# Shaping a minibinder against a uracil-DNA glycosylase-like protein

An arginine stood out on this target, its long, charged side chain rising from a helix beside a patch of leucines and alanines. The target was a uracil-DNA glycosylase-like domain-containing protein from Armatimonadota, possibly just one domain of it.

Target sequence: MQALELLHDQIRQCRRCEEDGFPIAPPPLVWGQAPAPFLLIGQAPGLSDWRGDRMYLGPAARKLIGWLCEAGFTEGDIGTTIYMTALTKCFPGRLPGKSTDRAPSPKERANCRHWLDAQWRLVSPRVVILFGKMSIDTFLPRMPLEEAVGRMFEKGGLTYIPLPHSSGASTWLNDPAHRRLLADAIQRIREAREKIAPPPPILGE

Starting binder, 73 residues: QSKEDKLRELLDELILLIAILIAAKNSDYYPGGGNYPYPDDGYPSEGMIEIIMYMIEQLFKEILELIEELAKQ

Modelled complex:
């Protein structure tokens, strides 16, 4: 899609947060095709993404992709059938002396919103996967994570499916009850995938 | 890919972009409006309109160049 290539080029040239004085590491990162039936929205790129010049390269992304494959996607669906994006598109850097990424501020998220809106309209998804609490809180009513994960939300003709963050620094998945909620969320994604793209006929028909 | 098939694809994309622009200008659009339910943290329509206008301009140039090539061939 030529329009998406033009949008991606515009996004990659954006320097708004850097110009506003945020300690952010451009360039902005993009990954996907349009149209796509699935839109996945995470928080922000990580260090591995910035170094590799593409979203979703780090260890957290590998776990996320494993969950999507458990839901019945192939690795070839990632970045094609599923358009991959985030609330902010630049690596936000790390706090001094910390091994964890800085969270993007409300102003940085507001600065990046028009890109997300344009991506959303070109992708034209039927299902939106909300990856991590910041993404969930942006698009769904605020609730405890254990009340969101494992459910499917219908609103405005779209289906929303929350996922917890997959980071090794997250302790939320240490609780076995929360691992069952994750299994339920993967099942919701599988159901949504099967509804949009039913499996091919069994060989021999 | 034939030049005729490419021209058809670009025209379809141009129509889509114009429809997006019209919907953004003529609707009660805001974050969480009728298309997408999410928190209201401001209306970004000016920035998105400029983005869509740029894409329309670039596609129109490409379409004209392709039409000229087809007319010469």
């Amino acid at each position: 899609m030529q329009a998406l290539e033009l949008l991606h080029d515009q996004i990659r040239q954006c320097r708004r947060c850097e110009e506003d004085g945020f300690p952010i590491a451009p360039p902005p990162l993009v990954w996907g095709q349009a149209p796509a039936p699935f839109l996945l929205i995470g928080q922000a790129p990580g260090l591995s993404d910035w170094r590799g010049d593409r979203m979703y390269l780090g260890p957290a992304a590998r776990k996320l992709i494993g969950w999507l494959c458990e839901a019945g996607f192939t690795e070839g669906d990632i970045g094609t059938t599923i358009y991959m994006t985030a609330l902010t598109k630049c690596f936000p850097g790390r706090l001094p002396g910390k091994s964890t990424d800085r969270a993007p501020s409300p102003k940085e998220r507001a600065n990046c919103r028009h890109w997300l809106d344009a991506q959303w309209r070109l992708v034209s998804p039927r299902v939106v996967i909300l990856f991590g609490k910041m993404s969930i809180d942006t698009f769904l009513p605020r609730m405890p994570l254990e009340e969101a994960v494992g459910r499917m939300f219908e609103k405005g003709g779209l289906t929303y499916i929350p996922l917890p963050h997959s980071s090794g620094a997250s302790t939320w998945l240490n609780d076995p009850a929360h691992r069952r909620l994750l299994a339920d969320a993967i099942q919701r994604i599988r159901e949504a995938r099967e509804k949009i793209a039913p499996p091919p006929p069994i060989l021999g028909e | 890919q034939s030049k005729e098939d490419k021209l058809r694809e670009l025209l379809d994309e141009l129509i889509l972009l114009i429809a997006i622009l019209i919907a953004a200008k003529n609707s009660d659009y805001y974050p969480g409006g009728g298309n997408y339910p999410y928190p209201d943290d401001g209306y970004p329509s000016e920035g998105m309109i400029e983005i869509i206008m740029y894409m329309i301009e670039q596609l129109f140039k490409e379409i004209l160049e392709l039409i000229e090539e087809l007319a010469k061939q």

That arginine was R121. The binder met it and the surrounding surface with two helices and the long loop between them. Every structure and outcome here was computed, and none was measured.

## Step 1: Y29L/P39D

We began in the binder's loop, where Y29 rested against target R121 and P39 against target T138. The Y29L/P39D form was predicted to grip the target far less tightly than the starting design. It found no reliable pose. Losing the aromatic ring or the proline's stiffness may have unsettled the loop.

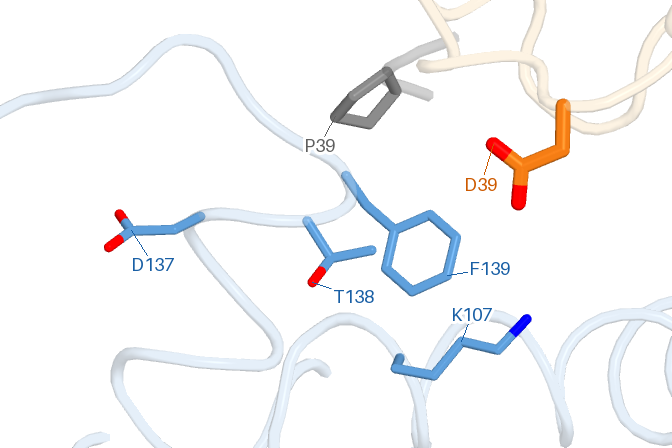
P39D on the earlier pose near T138 and F139, with the old side chain gray, the new one orange and target residues blue. The close-ups each come from a single predicted structure, whose polar contacts are dashed; the text follows the consensus of the predictions, so the two can differ.

## Step 2: E13R/L16F

On the first helix, binder E13 touched target M1 and Q2 and hydrogen-bonded to the backbone of Q2 and A3, while binder L16 grazed M1. After E13R/L16F, the modelled binder held on far more loosely than the starting design. Its placement became uncertain. A glutamate can accept hydrogen bonds from the exposed backbone amides at the start of a helix, which arginine cannot, though F16 may also have mattered.

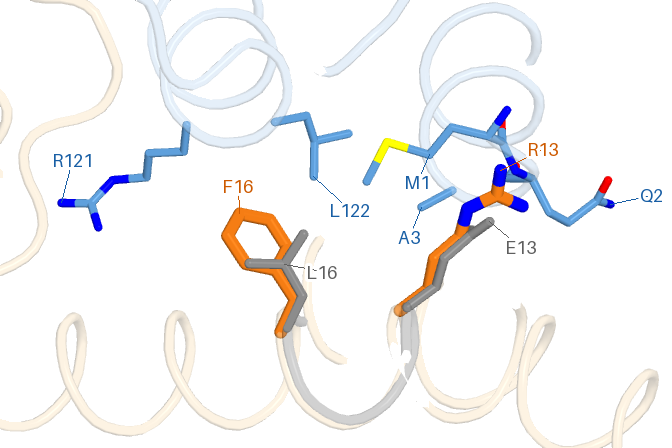
E13R/L16F on the earlier pose, near target M1, Q2 and A3.

## Step 3: M55W/E62Q

On the second helix, binder M55 nestled among target A3, L6, L7 and L122, and binder E62 hydrogen-bonded to Q2. Computed scoring placed M55W/E62Q far below the starting design. No convincing complex emerged, perhaps because tryptophan was too bulky for that hydrophobic patch.

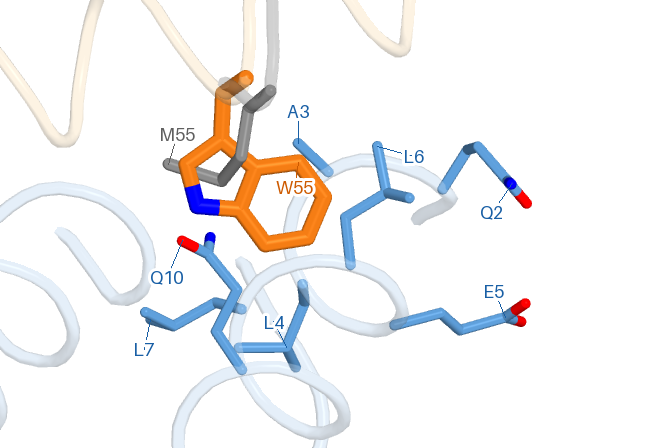
M55W on the earlier pose, beside target A3, L6 and L7.

## Step 4: Y36P/M55L

Binder Y36, in the loop, brushed target R121 and Y160, while M55 occupied the hydrophobic patch. The Y36P/M55L form was predicted to grip more tightly, and it became the best design so far.

P36 now leaned on target W120 and L55 on L6 and L7, although binder M48 lost touch with R121. Proline may have stiffened the loop, and leucine may have offered a compact, less flexible fit. Either could have supplied the gain.

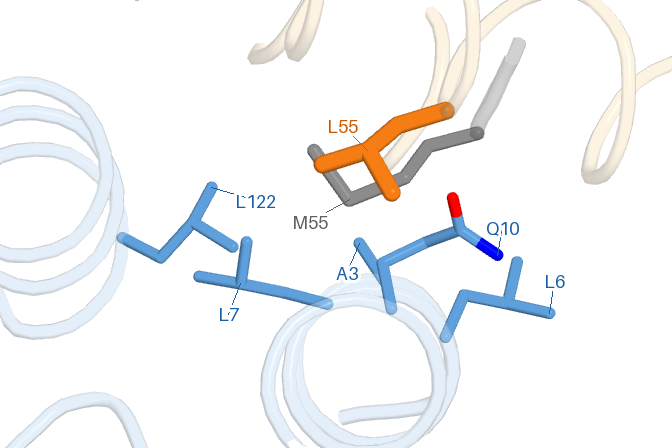
M55L among target A3, L6, L7 and L122.

## Step 5: L10Q/M48Q

Binder L10 lay against target Q2, and binder M48 against D117 and A118. After L10Q/M48Q, the binder was expected to hold on far more loosely than the best design so far. It had no dependable pose. Both edits made a hydrophobic side chain polar, and burying such groups without hydrogen-bond partners was a plausible cost.

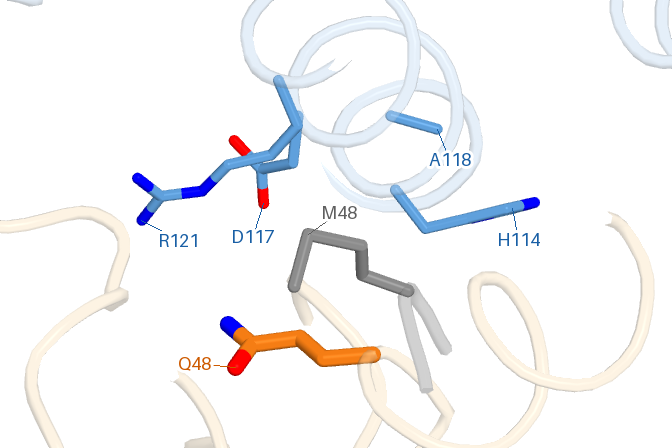
M48Q on the earlier pose, near target D117, A118 and R121.

## Step 6: G47T/L55M

Binder G47, just before the second helix, skimmed target H114, and L55 sat against L6 and L7. The prediction put G47T/L55M far below the best design so far, with no trustworthy placement. Methionine had been accommodated at 55 in the starting design, so suspicion fell on threonine, which cannot adopt all of glycine's backbone angles.

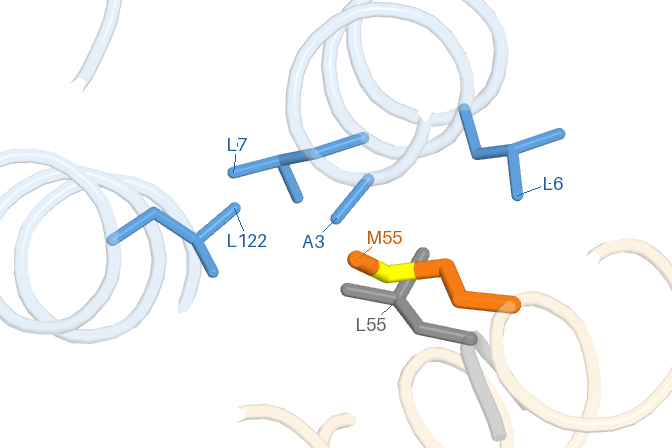
L55M beside target L6, L7 and L122.

## Step 7: I20K/Y43W

Binder I20 pressed against target R121, whereas loop residue Y43 had no lasting contact. The I20K/Y43W form gripped far less tightly in the prediction. The complex was left unresolved. Lysine may have been repelled by the arginine, or tryptophan may have crowded the loop.

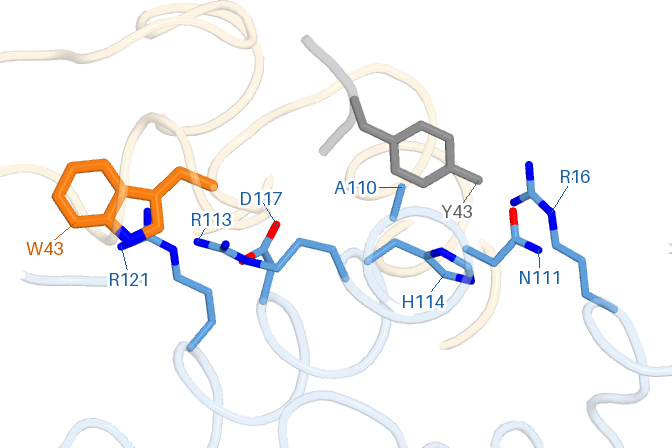
Y43W on the earlier pose, near target R113, H114 and D117.

## Step 8: P37D/L55W

Binder P37 touched target K155, and L55 covered L6 and L7. After P37D/L55W, the modelled hold was far looser than that of the best design so far. No credible pose appeared, even though aspartate might have paired with the lysine. Tryptophan at 55 again looked too large, but it had never been tried alone.

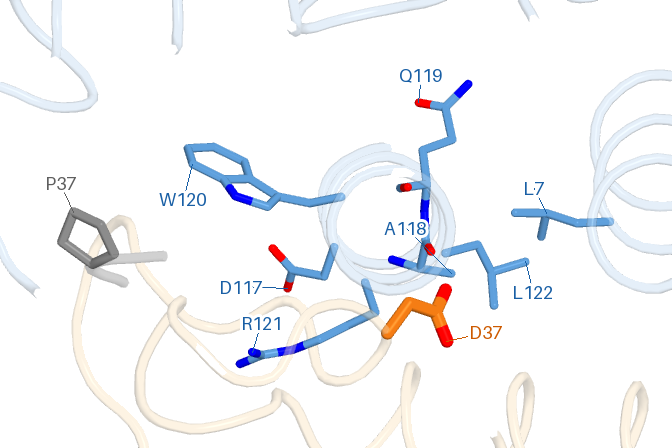
P37D on the earlier pose, near target W120 and R121.

## Step 9: Y29E/G34S

Binder Y29 lay along target R121, and binder G34 just reached G156. Computed scoring placed Y29E/G34S about level with the best design so far, which we kept.

The pose shifted, with E29 making no persistent contact and S34 grazing R121. So the tyrosine was not indispensable, and an acid here formed no salt bridge. The contacts did not explain the unchanged standing.

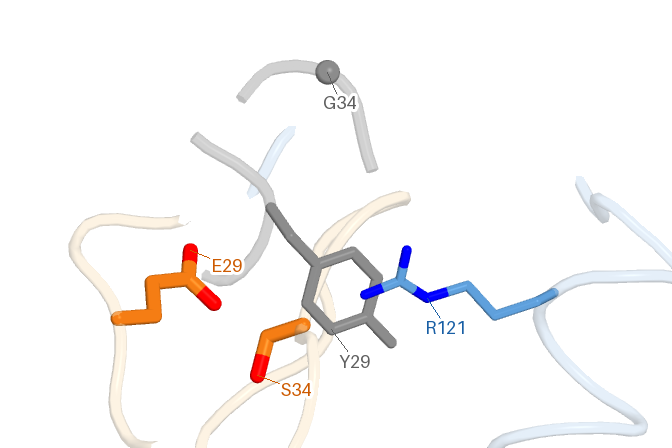
Y29E/G34S near target R121, with the old binder laid onto the new pose.

## Step 10: E13V/Y29L

Binder E13 capped the target's backbone at Q2 and A3, and Y29 flanked R121. The E13V/Y29L form was predicted to grip far less tightly. It settled into no clear pose. Valine could not make the capping bonds, a likely cause, although leucine at 29 had also been present in the setback of step 1.

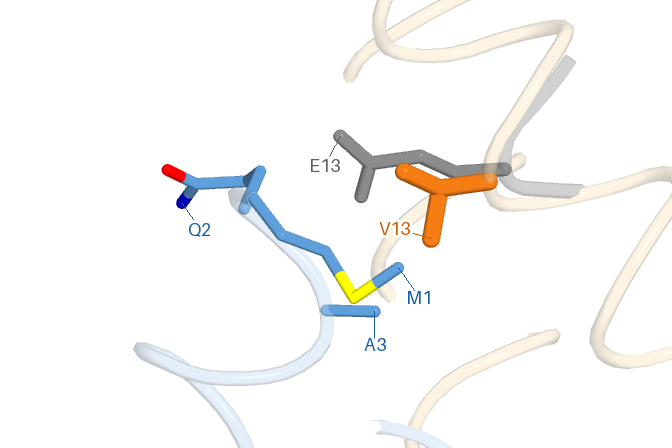
E13V on the earlier pose, beside target M1, Q2 and A3.

## Step 11: Y54K/L55N

Binder Y54 rested on target Q10 and hydrogen-bonded to it, next to L55 on the leucines. After Y54K/L55N, the binder was expected to hold on far more loosely than the best design so far. Its position could not be pinned down. Removing the ring and setting a polar amide against L6 and L7 probably spoiled this hydrophobic face.

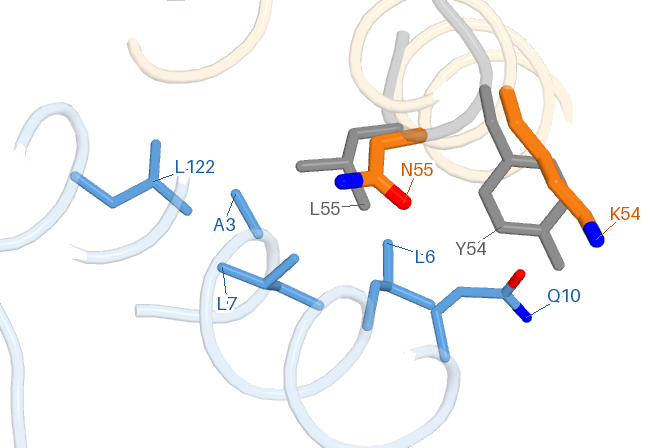
Y54K/L55N on the earlier pose, near target L6, L7 and Q10.

## Step 12: Y38H/Y43V

Binder Y38 lay against target R113 and D117, hydrogen-bonding to the latter, while Y43 had no regular partner. The prediction set Y38H/Y43V roughly level with the best design so far, and neither edit was kept.

The binder moved, H38 only brushed R113, and V43 stayed unengaged. Apparently the bond from Y38 was dispensable in this pose.

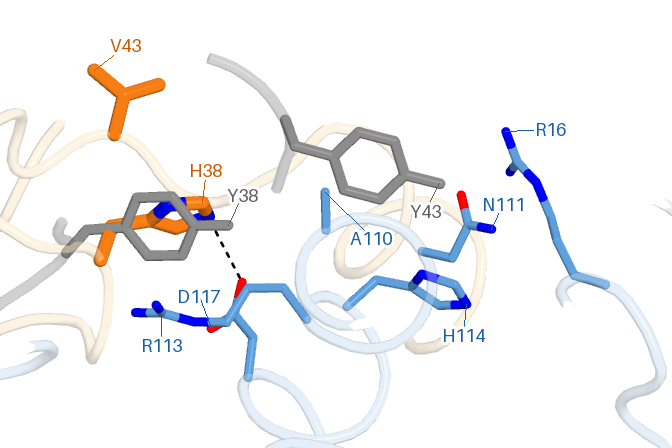
Y38H/Y43V near target R113, H114 and D117.

## Step 13: I20W/P37F

Binder I20 met target R121, and binder P37 met K155. The I20W/P37F form gripped less tightly in the model.

In a shifted pose, W20 still lay on R121, F37 reached target P141, and binder N35 picked up F139, while Y38 lost its hydrogen bond to D117. The larger rings may have pushed the binder into a poorer fit. The lost bond alone seemed a weak explanation, given step 12.

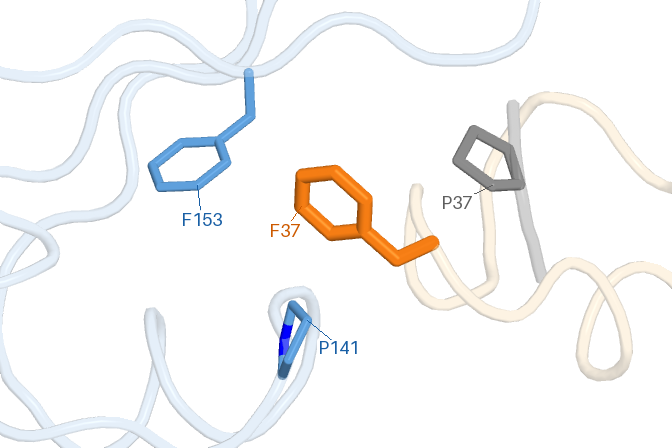
P37F near target P141 and F153, with the old binder laid onto the new pose.

## Step 14: E13R/Y29H

Binder E13 was bonded to the start of the target's first helix, and Y29 was against R121. After E13R/Y29H, the predicted hold was far looser than that of the best design so far. No well-defined complex formed. Every variant lacking E13 had now fared this way, with different partner edits, which pointed to the lost cap.

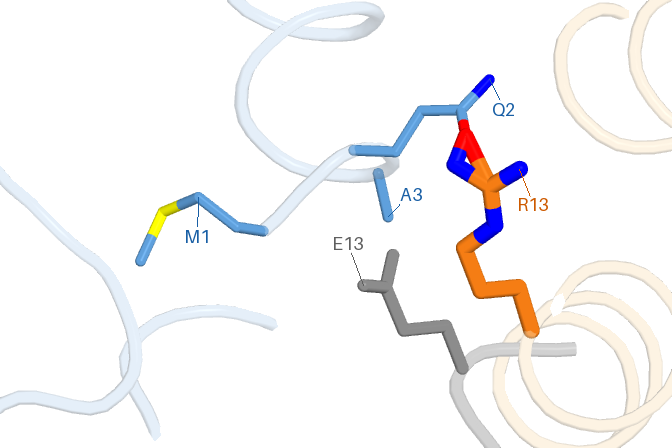
E13R beside target M1, Q2 and A3.

## Step 15: A23E/M48F

Binder A23, on the first helix, had no stable contact, and M48 lay over target D117 and A118. Computed scoring placed A23E/M48F above the best design so far, and both edits were kept.

E23 formed a salt bridge with R121, and F48 spanned D117, A118 and R121. Binder Y43 came against D117, and binder S45 touched H114 and hydrogen-bonded to D117, while I51 let go of A118. Pairing the arginine's charge and covering its side chain with a ring probably suited the site, though the two effects could not be separated.

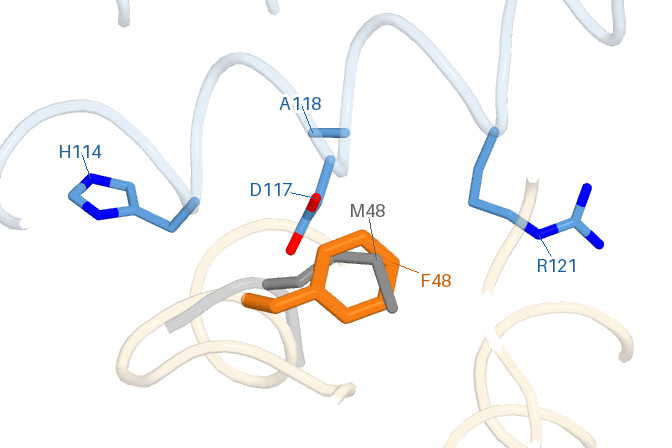
M48F against target D117, A118 and R121.

## What this target wanted

The best design overall carried A23E/Y36P/M48F/M55L. It was predicted to bind far better than the starting design, with a confidently modelled interface.

Final sequence: QSKEDKLRELLDELILLIAILIEAKNSDYYPGGGNPPYPDDGYPSEGFIEIIMYLIEQLFKEILELIEELAKQ

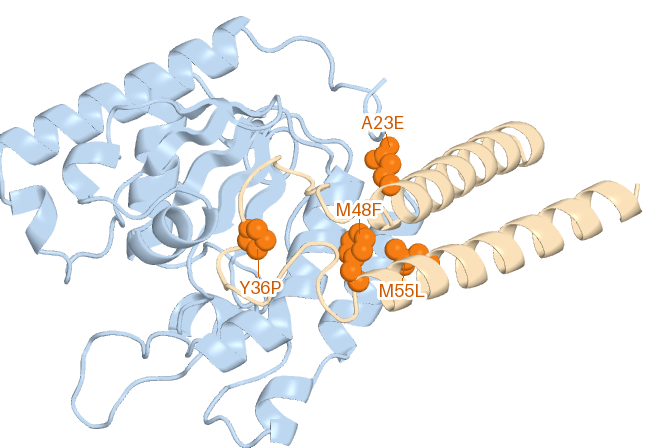
The final complex, with the target pale blue, the binder pale orange and the side chains changed from the start as orange spheres.

Since edits always came in pairs, the lessons for single positions remained inferences. Along the target's first helix, the predictions favored binder E13 capping the backbone and a medium-sized hydrophobic residue, L55, against L6 and L7. Binder L10, L17, Q58, L59 and E62 lined the same helix, with Y54 bonded to Q10.

Around target R121, they favored an acid at binder position 23 and hydrophobic cover from I20 and F48. Nearby, binder I51 rested on H114 and W115, S45 bonded to D117, and D41 formed a salt bridge with R113. The loop tolerated some changes at 29, 34, 38 and 43, and proline at 36 accompanied a predicted gain.

The predictions argued against replacing E13 or G47, putting tryptophan or asparagine at 55, making 10 and 48 polar, or placing lysine or a bulky ring at 20. They favored a snug hydrophobic face, with acids where the target offered an arginine or an exposed helix end.